# Mutations at the interface of a minibinder and a bacterial CYTH domain-containing protein

A lone phenylalanine, carried on a loop, stood out in a largely polar and charged site on the target, a bacterial CYTH domain-containing protein.

Target sequence: MAVEIERKFLVTGDAWRNGSGVLYRQGYLNRDKVRTVRIRIAGGAAFLTIKGKSTGATRAEFEYPVPMDDAQALLALCDGPLIEKTRYIVLHAGHRWEVDEFAGDNAGLVVAELELSAEDEAFDAPAWLGPEVTHDARYFNSNLATQPFCTWGA

Starting sequence of the 66-residue binder: GNLPGPTKKEKKEFLKIFVEAMYLNRNNKDGREDAAEDLDEDLKEKGMSPEEIYDFTKLAIKTASQ

Modelled complex:
């Protein structure tokens, strides 16, 4: 009964960078937990996602593809800063890493993620892997949208 | 004002809900991210400090992965 677990790390240097980056842009038209409305551009595709209130462990979720021009216009209507990043896929020793290089208000932040079948699954750490931040809530998308990296300094 | 943090019973309930949500969303990365965000907010609402939230979240993710 395995649940996939994402582990997150900071990175060092730029050896992870390759030519395959995909642009992501994301924002919220409504952040209210009882009806969240999110716009996301992921490369050449765009989505509108509506989520209802959590009831215990479940919540209603609706996701629709939308035309790219509509998505761009909807992102301009979103509250607060957008989450903007380029995602690179890096293969290392049999594992697929997603390395997100943030832009905009989160510029300077680079976070690598690895999806594992268990938290203790063994993996070969790439040379560019830095400190683990999996459990640090500051790196959640919701928190980066409201407390972006540019504000973490004094 | 200042909240005393969640009770032992409340912590057990938050953990139970989180573990179930992670399982129900085992094939949905966005849903697992939602579960983690919901846990973070629940702990904040009960007055848990950032350091305590970090430790509890680490325990919760480890529990869900077993």
């Amino acid at each position: 009964m395995a649940v996939e677990i994402e582990r997150k790390f900071l990175v060092t240097g730029d050896a992870w960078r390759n030519g395959s980056g995909v642009l992501y842009r994301q924002g919220y038209l409504n952040r209210d937990k009882v009806r969240t409305v999110r716009i996301r551009i992921a490369g050449g595709a765009a989505f509108l996602t509506i989520k209802g209130k959590s009831t215990g462990a479940t919540r209603a979720e609706f996701e629709y593809p939308v035309p790219m021009d509509d998505a761009q216009a909807l992102l301009a209507l979103c509250d607060g800063p957008l989450i903007e990043k380029t995602r690179y896929i890096v293969l290392h020793a049999g594992h697929r890493w997603e390395v997100d290089e943030f832009a905009g208000d989160n510029a300077g932040l680079v976070v690598a993620e690895l999806e594992l079948s268990a938290e203790d699954e063994a993996f070969d750490a790439p040379a560019w892997l830095g400190p683990e931040v999996t459990h640090d809530a500051r790196y959640f998308n919701s928190n980066l949208a409201t407390q972006p990296f540019c504000t973490w300094g004094a | 004002g200042n909240l005393p943090g969640p009770t032992k019973k409340e912590k057990k309930e938050f953990l139970k809900i989180f573990v179930e949500a992670m399982y129900l969303n085992r094939n949905n990365k966005d849903g697992r991210e939602d579960a983690a965000e919901d846990l973070d907010e629940d702990l904040k609402e009960k007055g848990m400090s950032p350091e305590e939230i970090y430790d509890f979240t680490k325990l919760a993710i480890k529990t869900a992965s077993q």

All structures were computed, and each effect came from comparing predicted interfaces rather than from measurement.

In the starting design, the first lead, helix 1 lay against target Val3, Gly56 and Ala57. Helix 2 ran past charged target residues to the phenylalanine, Phe140, and helix 3 met target Ile5 and His135. All mutations were in the binder.

## Tyrosine 23 to serine and glutamate 37 to lysine

Tyr23 in helix 1 rested on target Val3, while Glu37 in helix 2 touched target Phe140 and hydrogen-bonded to the Ser142 backbone. The consequence of mutating both was weaker predicted binding, with no reliable placement of the binder. Losing the ring or reversing the charge could have been responsible.

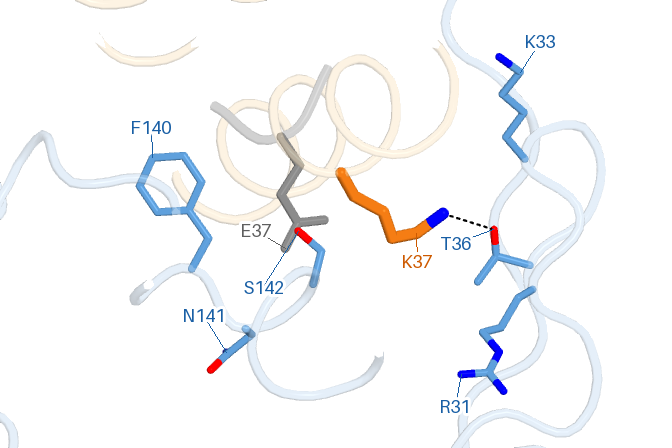
Glutamate 37 to lysine near target Phe140, Asn141 and Ser142, with the old side chain gray, the new one orange and target residues blue. Only one of the repeated predictions is pictured each time, with dashes for its possible hydrogen bonds; the description keeps to bonds found in a majority of the models.

## Isoleucine 17 to serine and leucine 24 to tryptophan

Ile17 and Leu24 in helix 1 lay against target Gly56 and Ala57, respectively. The outcome for predicted engagement of the target was essentially no change. Ser17 made no consistent contact, whereas Trp24 covered target Ala57 and Thr58 and hydrogen-bonded to the Ala57 backbone. Gains and losses along this loop may have cancelled, and neither mutation was kept.

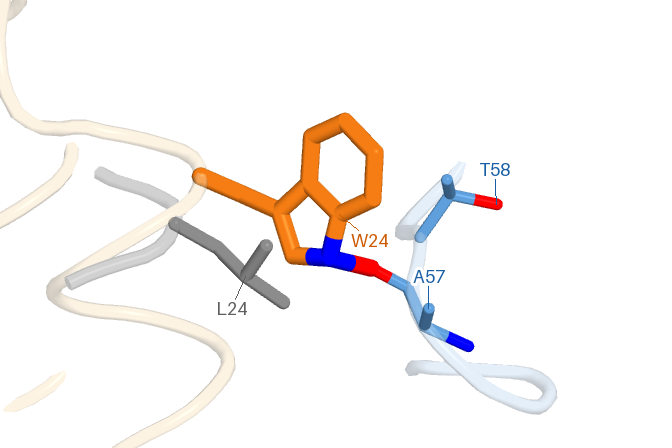
Leucine 24 to tryptophan beside target Ala57 and Thr58.

## Methionine 22 to tyrosine

Met22 in helix 1 contacted target Val3. With tyrosine in its place, predicted binding weakened, and the arrangement of the complex became uncertain. A rigid ring with a polar tip probably fitted this spot less well than the flexible, nonpolar methionine.

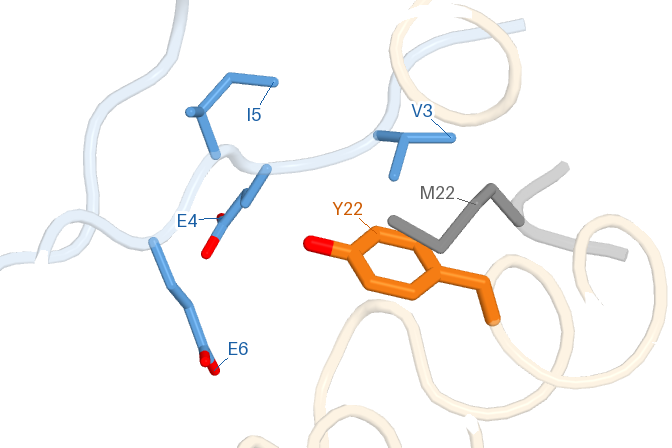
Methionine 22 to tyrosine near target Val3, Glu4, Ile5 and Glu6.

## Arginine 26 to lysine and arginine 32 to glutamine

Arg26, in the loop after helix 1, touched target Val3. Arg32 in helix 2 formed salt bridges with target Glu4, Glu6 and Glu115 and a hydrogen bond to the Glu4 backbone. The net result of the pair was poorer predicted binding, without a dependable bound structure. Removing a positive charge from that acidic cluster was a plausible cause, although its effect was not isolated.

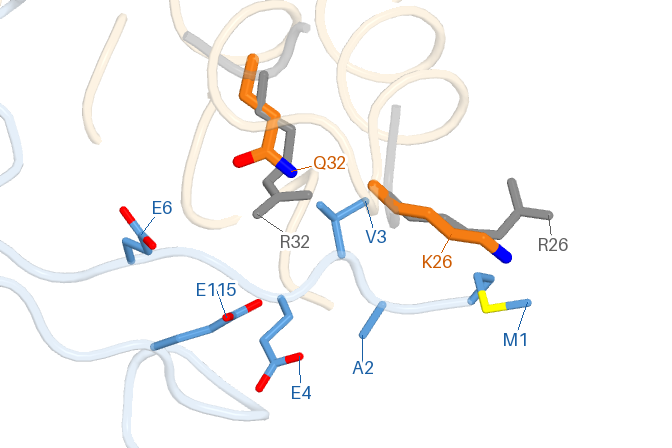
Arginine 32 to glutamine and arginine 26 to lysine, with target Val3, Glu4, Glu6 and Glu115.

## Aspartate 34 to tryptophan

Asp34 in helix 2 formed salt bridges with target Lys51 and Arg59. The prediction was that binding would stay about the same if tryptophan replaced it. The indole lay across target Thr36, Arg38, Thr49 and Lys51, and binder Asp38 picked up a salt bridge to Lys51. These contacts may have offset the lost charge pairing. The current lead was retained.

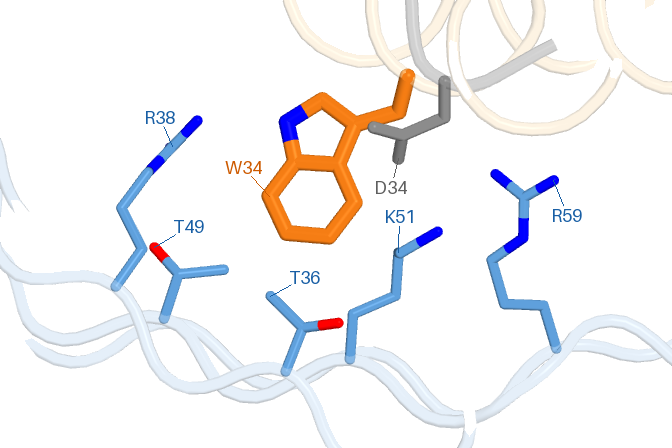
Aspartate 34 to tryptophan among target Thr36, Arg38, Thr49, Lys51 and Arg59.

## Tyrosine 54 to glutamine and alanine 64 to tryptophan

In helix 3, Tyr54 leaned on target His135 and Asp136, and Ala64 only grazed target Val3. When both mutations were introduced into the current lead, predicted binding declined and no clear binding mode emerged. Either the loss of aromatic packing at position 54 or crowding at position 64 could explain this.

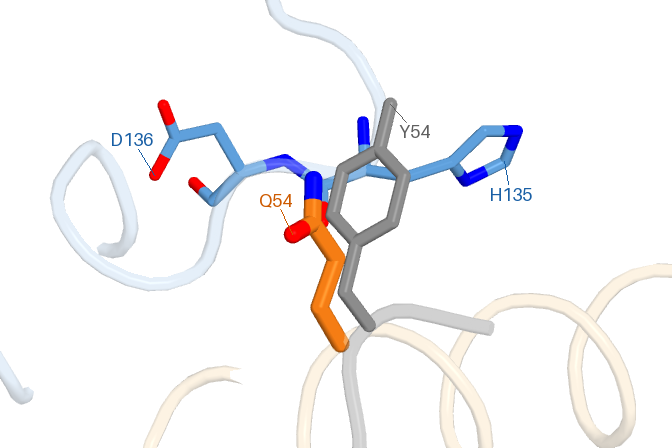
Tyrosine 54 to glutamine beside target His135 and Asp136.

## Arginine 26 to methionine

The binder's loop residue Arg26, which lay against target Val3, was mutated alone. The consequence was weakened predicted binding, and the binder could not be placed with confidence. Methionine would ordinarily suit a valine neighbour, so that contact did not explain the loss. The arginine's charge may have mattered near the target's acidic residues.

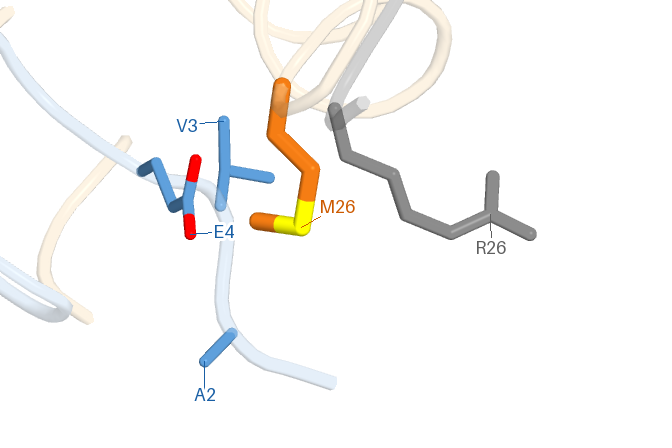
Arginine 26 to methionine, overlaid on the current lead's pose, near target Ala2, Val3 and Glu4.

## Aspartate 38 to asparagine

Asp38 in helix 2 hydrogen-bonded to target Ser54. The outcome of the mutation for modelled engagement was no appreciable change. Asn38 kept the bond, which suggested that a neutral polar group of similar size could serve here. The mutation was not carried forward.

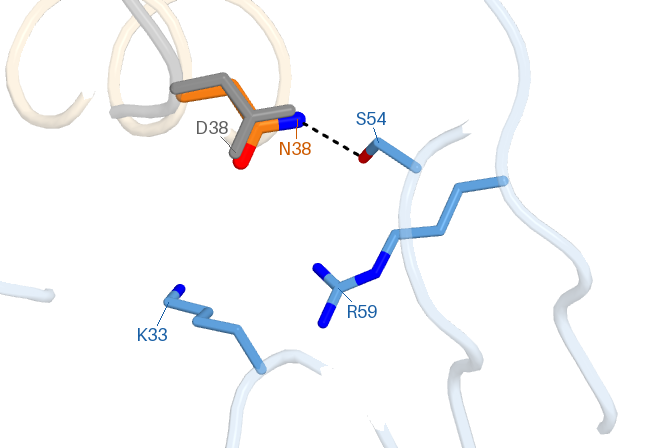
Aspartate 38 to asparagine with target Lys33, Ser54 and Arg59.

## Tyrosine 23 to lysine and arginine 32 to glutamine

This mutant replaced both the Tyr23 ring on target Val3 and the Arg32 charge among target Glu4, Glu6 and Glu115. With these mutations, computed binding weakened and the docking was unreliable. Each position had already figured in an unfavourable pair, so lost packing, lost salt bridges or both could have contributed.

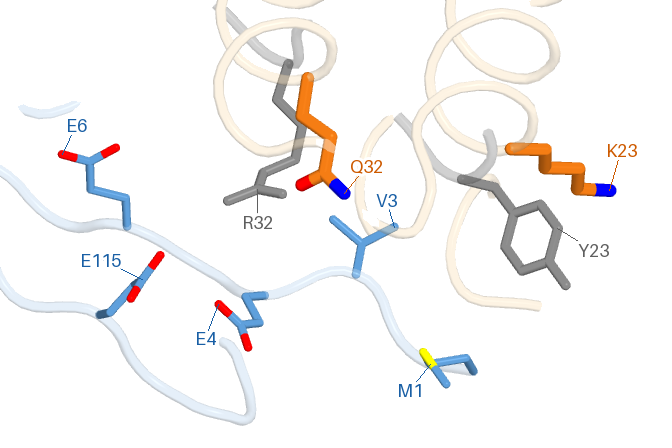
Arginine 32 to glutamine and tyrosine 23 to lysine near target Val3, Glu4, Glu6 and Glu115.

## Arginine 32 to lysine and glutamate 37 to glutamine

Two conservative mutations altered helix 2, where Arg32 bridged the target's glutamates and Glu37 met target Phe140 and Ser142. The overall result was poorer predicted binding, with no well-defined complex. Lysine lacks arginine's broad hydrogen-bonding group, and glutamine accepts hydrogen bonds less strongly than glutamate. Either difference might have mattered.

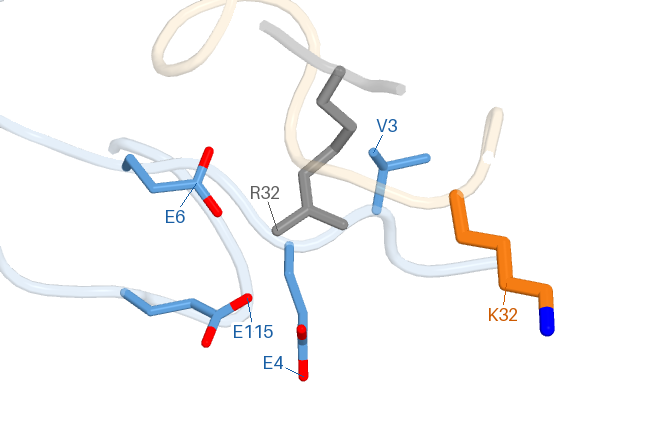
Arginine 32 to lysine, overlaid on the current lead's pose, with target Glu4, Glu6 and Glu115.

## Methionine 22 to tryptophan and lysine 58 to histidine

Met22 in helix 1 touched target Val3, and Lys58 in helix 3 lay along target His135. Binding was predicted to weaken if both were replaced, and the binder's position became uncertain. The result agreed with the earlier tyrosine mutant in suggesting that position 22 had little room for a ring, though His58 could also have contributed.

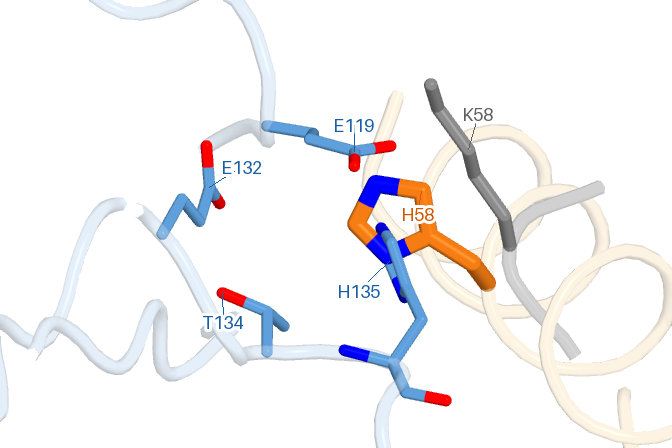
Lysine 58 to histidine, overlaid on the current lead's pose, near target Glu119, Glu132, Thr134 and His135.

## Isoleucine 17 to leucine and serine 65 to histidine

Ile17 contacted target Gly56, and Ser65, at the end of helix 3, contacted target Ile5. When the pair was introduced into the current lead, predicted binding held steady. Leu17 still met Gly56, and His65 reached target Val3 as well as Ile5. Losses elsewhere, including binder Arg32's hydrogen bond to the target backbone, may have balanced that gain. Neither mutation was adopted.

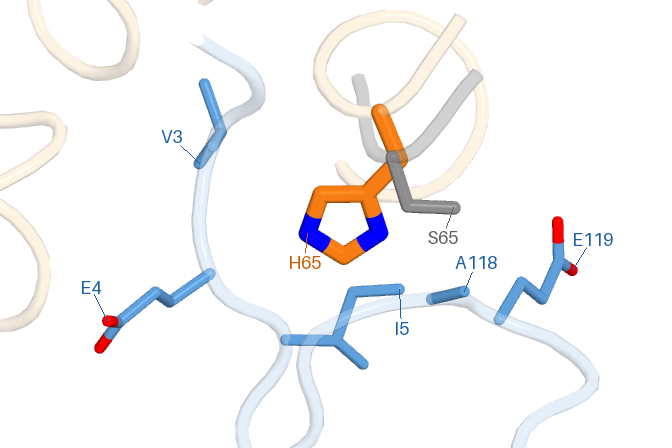
Serine 65 to histidine near target Val3, Ile5 and Glu119.

## Glutamate 41 to tyrosine and isoleucine 61 to tyrosine

Glu41 in helix 2 formed a salt bridge with target Lys33, and Ile61 in helix 3 sat against target Ile5 and His135. The consequence of the two mutations was greatly strengthened predicted binding, and this mutant became the current lead.

Tyr41 lay against Lys33 without the salt bridge, while Tyr61 kept the isoleucine's partners. Binder Ile17 also gained contact with target Ala57, and binder Thr57 with target His135. The broad rings may have covered these surfaces more fully and seated the binder more closely, but neither tyrosine could be credited alone.

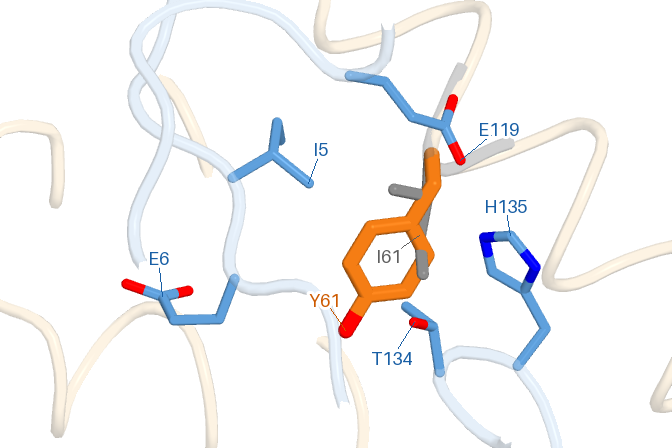
Isoleucine 61 to tyrosine with target Ile5, Glu119 and His135.

## Lysine 58 to histidine

In the current lead, Lys58 rested on target His135, one helical turn from binder Tyr61. The outcome of histidine here for predicted engagement was a loss. His58 still touched His135, so the contacts offered no clear explanation. Lysine's reach or positive charge may have suited a surface that also carried target Glu119.

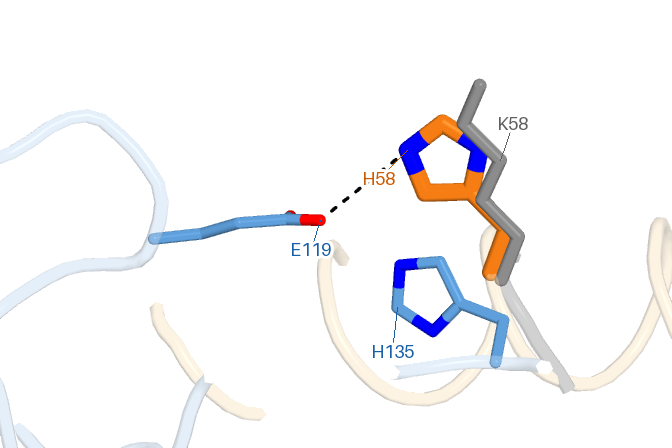
Lysine 58 to histidine beside target Glu119 and His135.

## Aspartate 40 to leucine and lysine 44 to phenylalanine

Asp40 and Lys44 in helix 2 of the current lead both hydrogen-bonded to target Asn143, and Asp40 also touched target Phe140. With the two hydrophobic replacements, predicted binding weakened sharply and no trustworthy complex was obtained. Neither new side chain could supply those hydrogen bonds, which suggested that Asn143 needed polar partners despite the nearby aromatic ring.

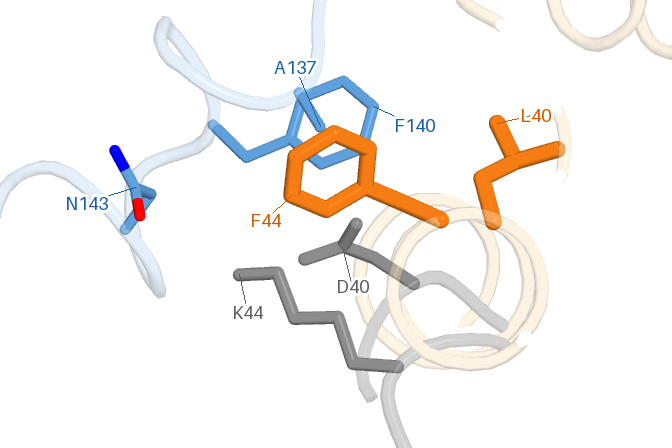
Aspartate 40 to leucine and lysine 44 to phenylalanine near target Ala137, Phe140 and Asn143.

## Threonine 57 to leucine

Thr57 in helix 3 touched target His135. The net result of mutating it was improved predicted binding, and the mutant, which retained Tyr41 and Tyr61, became the current lead. Leu57 kept the His135 contact and extended to target Phe140. The longer, nonpolar side chain probably filled space between the two rings that threonine had left open.

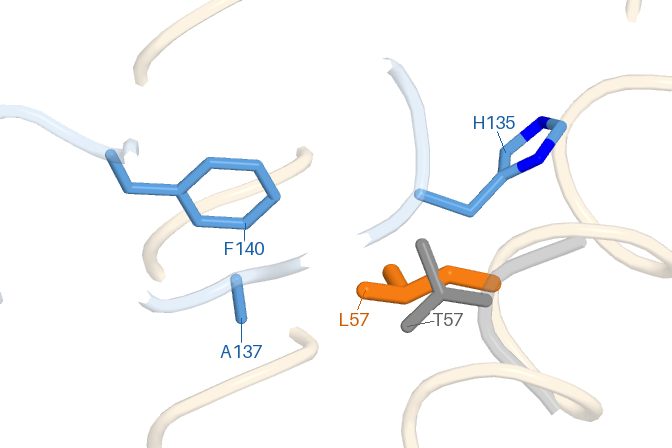
Threonine 57 to leucine with target His135, Ala137 and Phe140.

## Arginine 26 to lysine and aspartate 40 to tyrosine

In the current lead, Arg26 only brushed target Val3, while Asp40 touched target Ala137 and Phe140 and hydrogen-bonded to Asn143. The prediction was that binding would weaken greatly if both were mutated.

Lys26 remained marginal, and Tyr40 kept the packing but lost the hydrogen bond. Binder Ala36 also left target Phe140, and binder Glu37 bonded to the side chain of target Ser142 instead of its backbone. The bulky ring may have disturbed this patch, although a contribution from Lys26 could not be excluded.

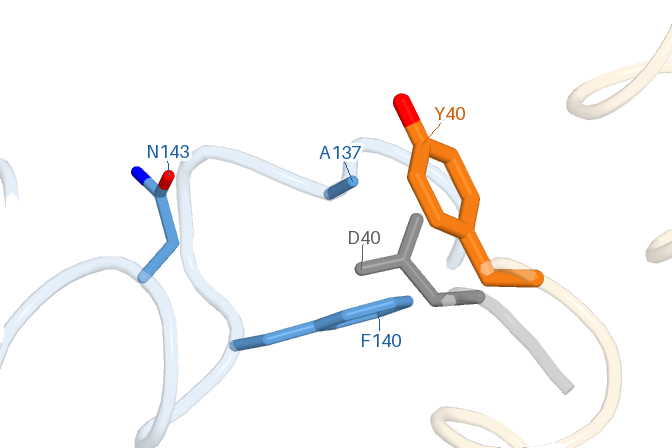
Aspartate 40 to tyrosine beside target Ala137, Phe140 and Asn143.

## Aspartate 34 to glutamine and glutamate 37 to arginine

Asp34 paired with target Lys51, and Glu37 lay on target Phe140 while hydrogen-bonding to the backbone of Asn141 and Ser142. When both mutations entered the current lead, predicted binding declined steeply, leaving the binder without a credible placement. Position 34 had tolerated tryptophan in an earlier background, so Arg37, whose side chain cannot accept hydrogen bonds from backbone amides, was the likelier cause, though it was not tested alone.

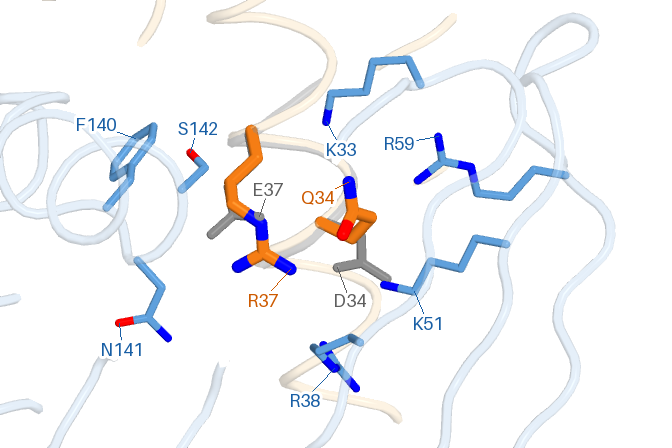
Glutamate 37 to arginine and aspartate 34 to glutamine, overlaid on the current lead's pose, with target Lys51, Phe140, Asn141 and Ser142.

## The final design and the target's preferences

The best design overall combined glutamate 41 to tyrosine, threonine 57 to leucine and isoleucine 61 to tyrosine. Its interface was modelled with confidence, and its predicted binding was far better than that of the start.

Final sequence: GNLPGPTKKEKKEFLKIFVEAMYLNRNNKDGREDAAEDLDYDLKEKGMSPEEIYDFLKLAYKTASQ

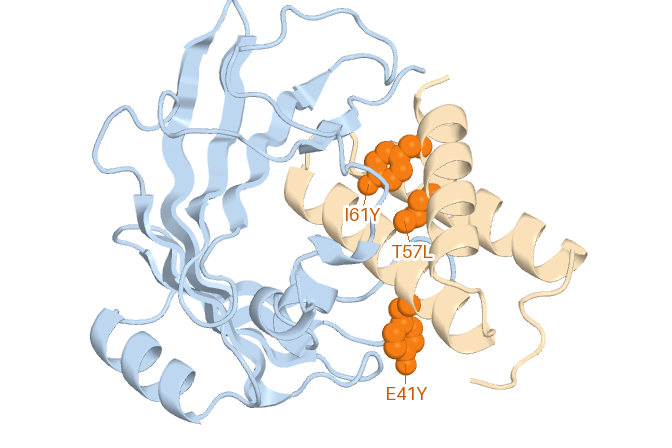
The whole final complex, with the target pale blue, the binder pale orange and the side chains that differ from the start as orange spheres.

The predictions favoured large packing residues around a polar helix 2. These were Leu57 against target His135 and Phe140 and, as a pair, Tyr61 against target Ile5 and His135 with Tyr41 along target Lys33. Single mutations also supported keeping flexible Met22 and charged Arg26 near target Val3, and long, basic Lys58 beside target His135.

On the less direct evidence of paired mutations, the predictions favoured Arg32 facing the target's glutamates, Glu37 accepting hydrogen bonds from its backbone, polar Asp40 and Lys44 beside target Asn143, and aromatic Tyr23 and Tyr54. Binder positions 17, 24, 34, 38 and 65 tolerated the replacements tried. The predictions argued against aromatic rings at position 22, a positive charge at position 37, and bulky or hydrophobic residues that gave up the hydrogen bonds at positions 40 and 44.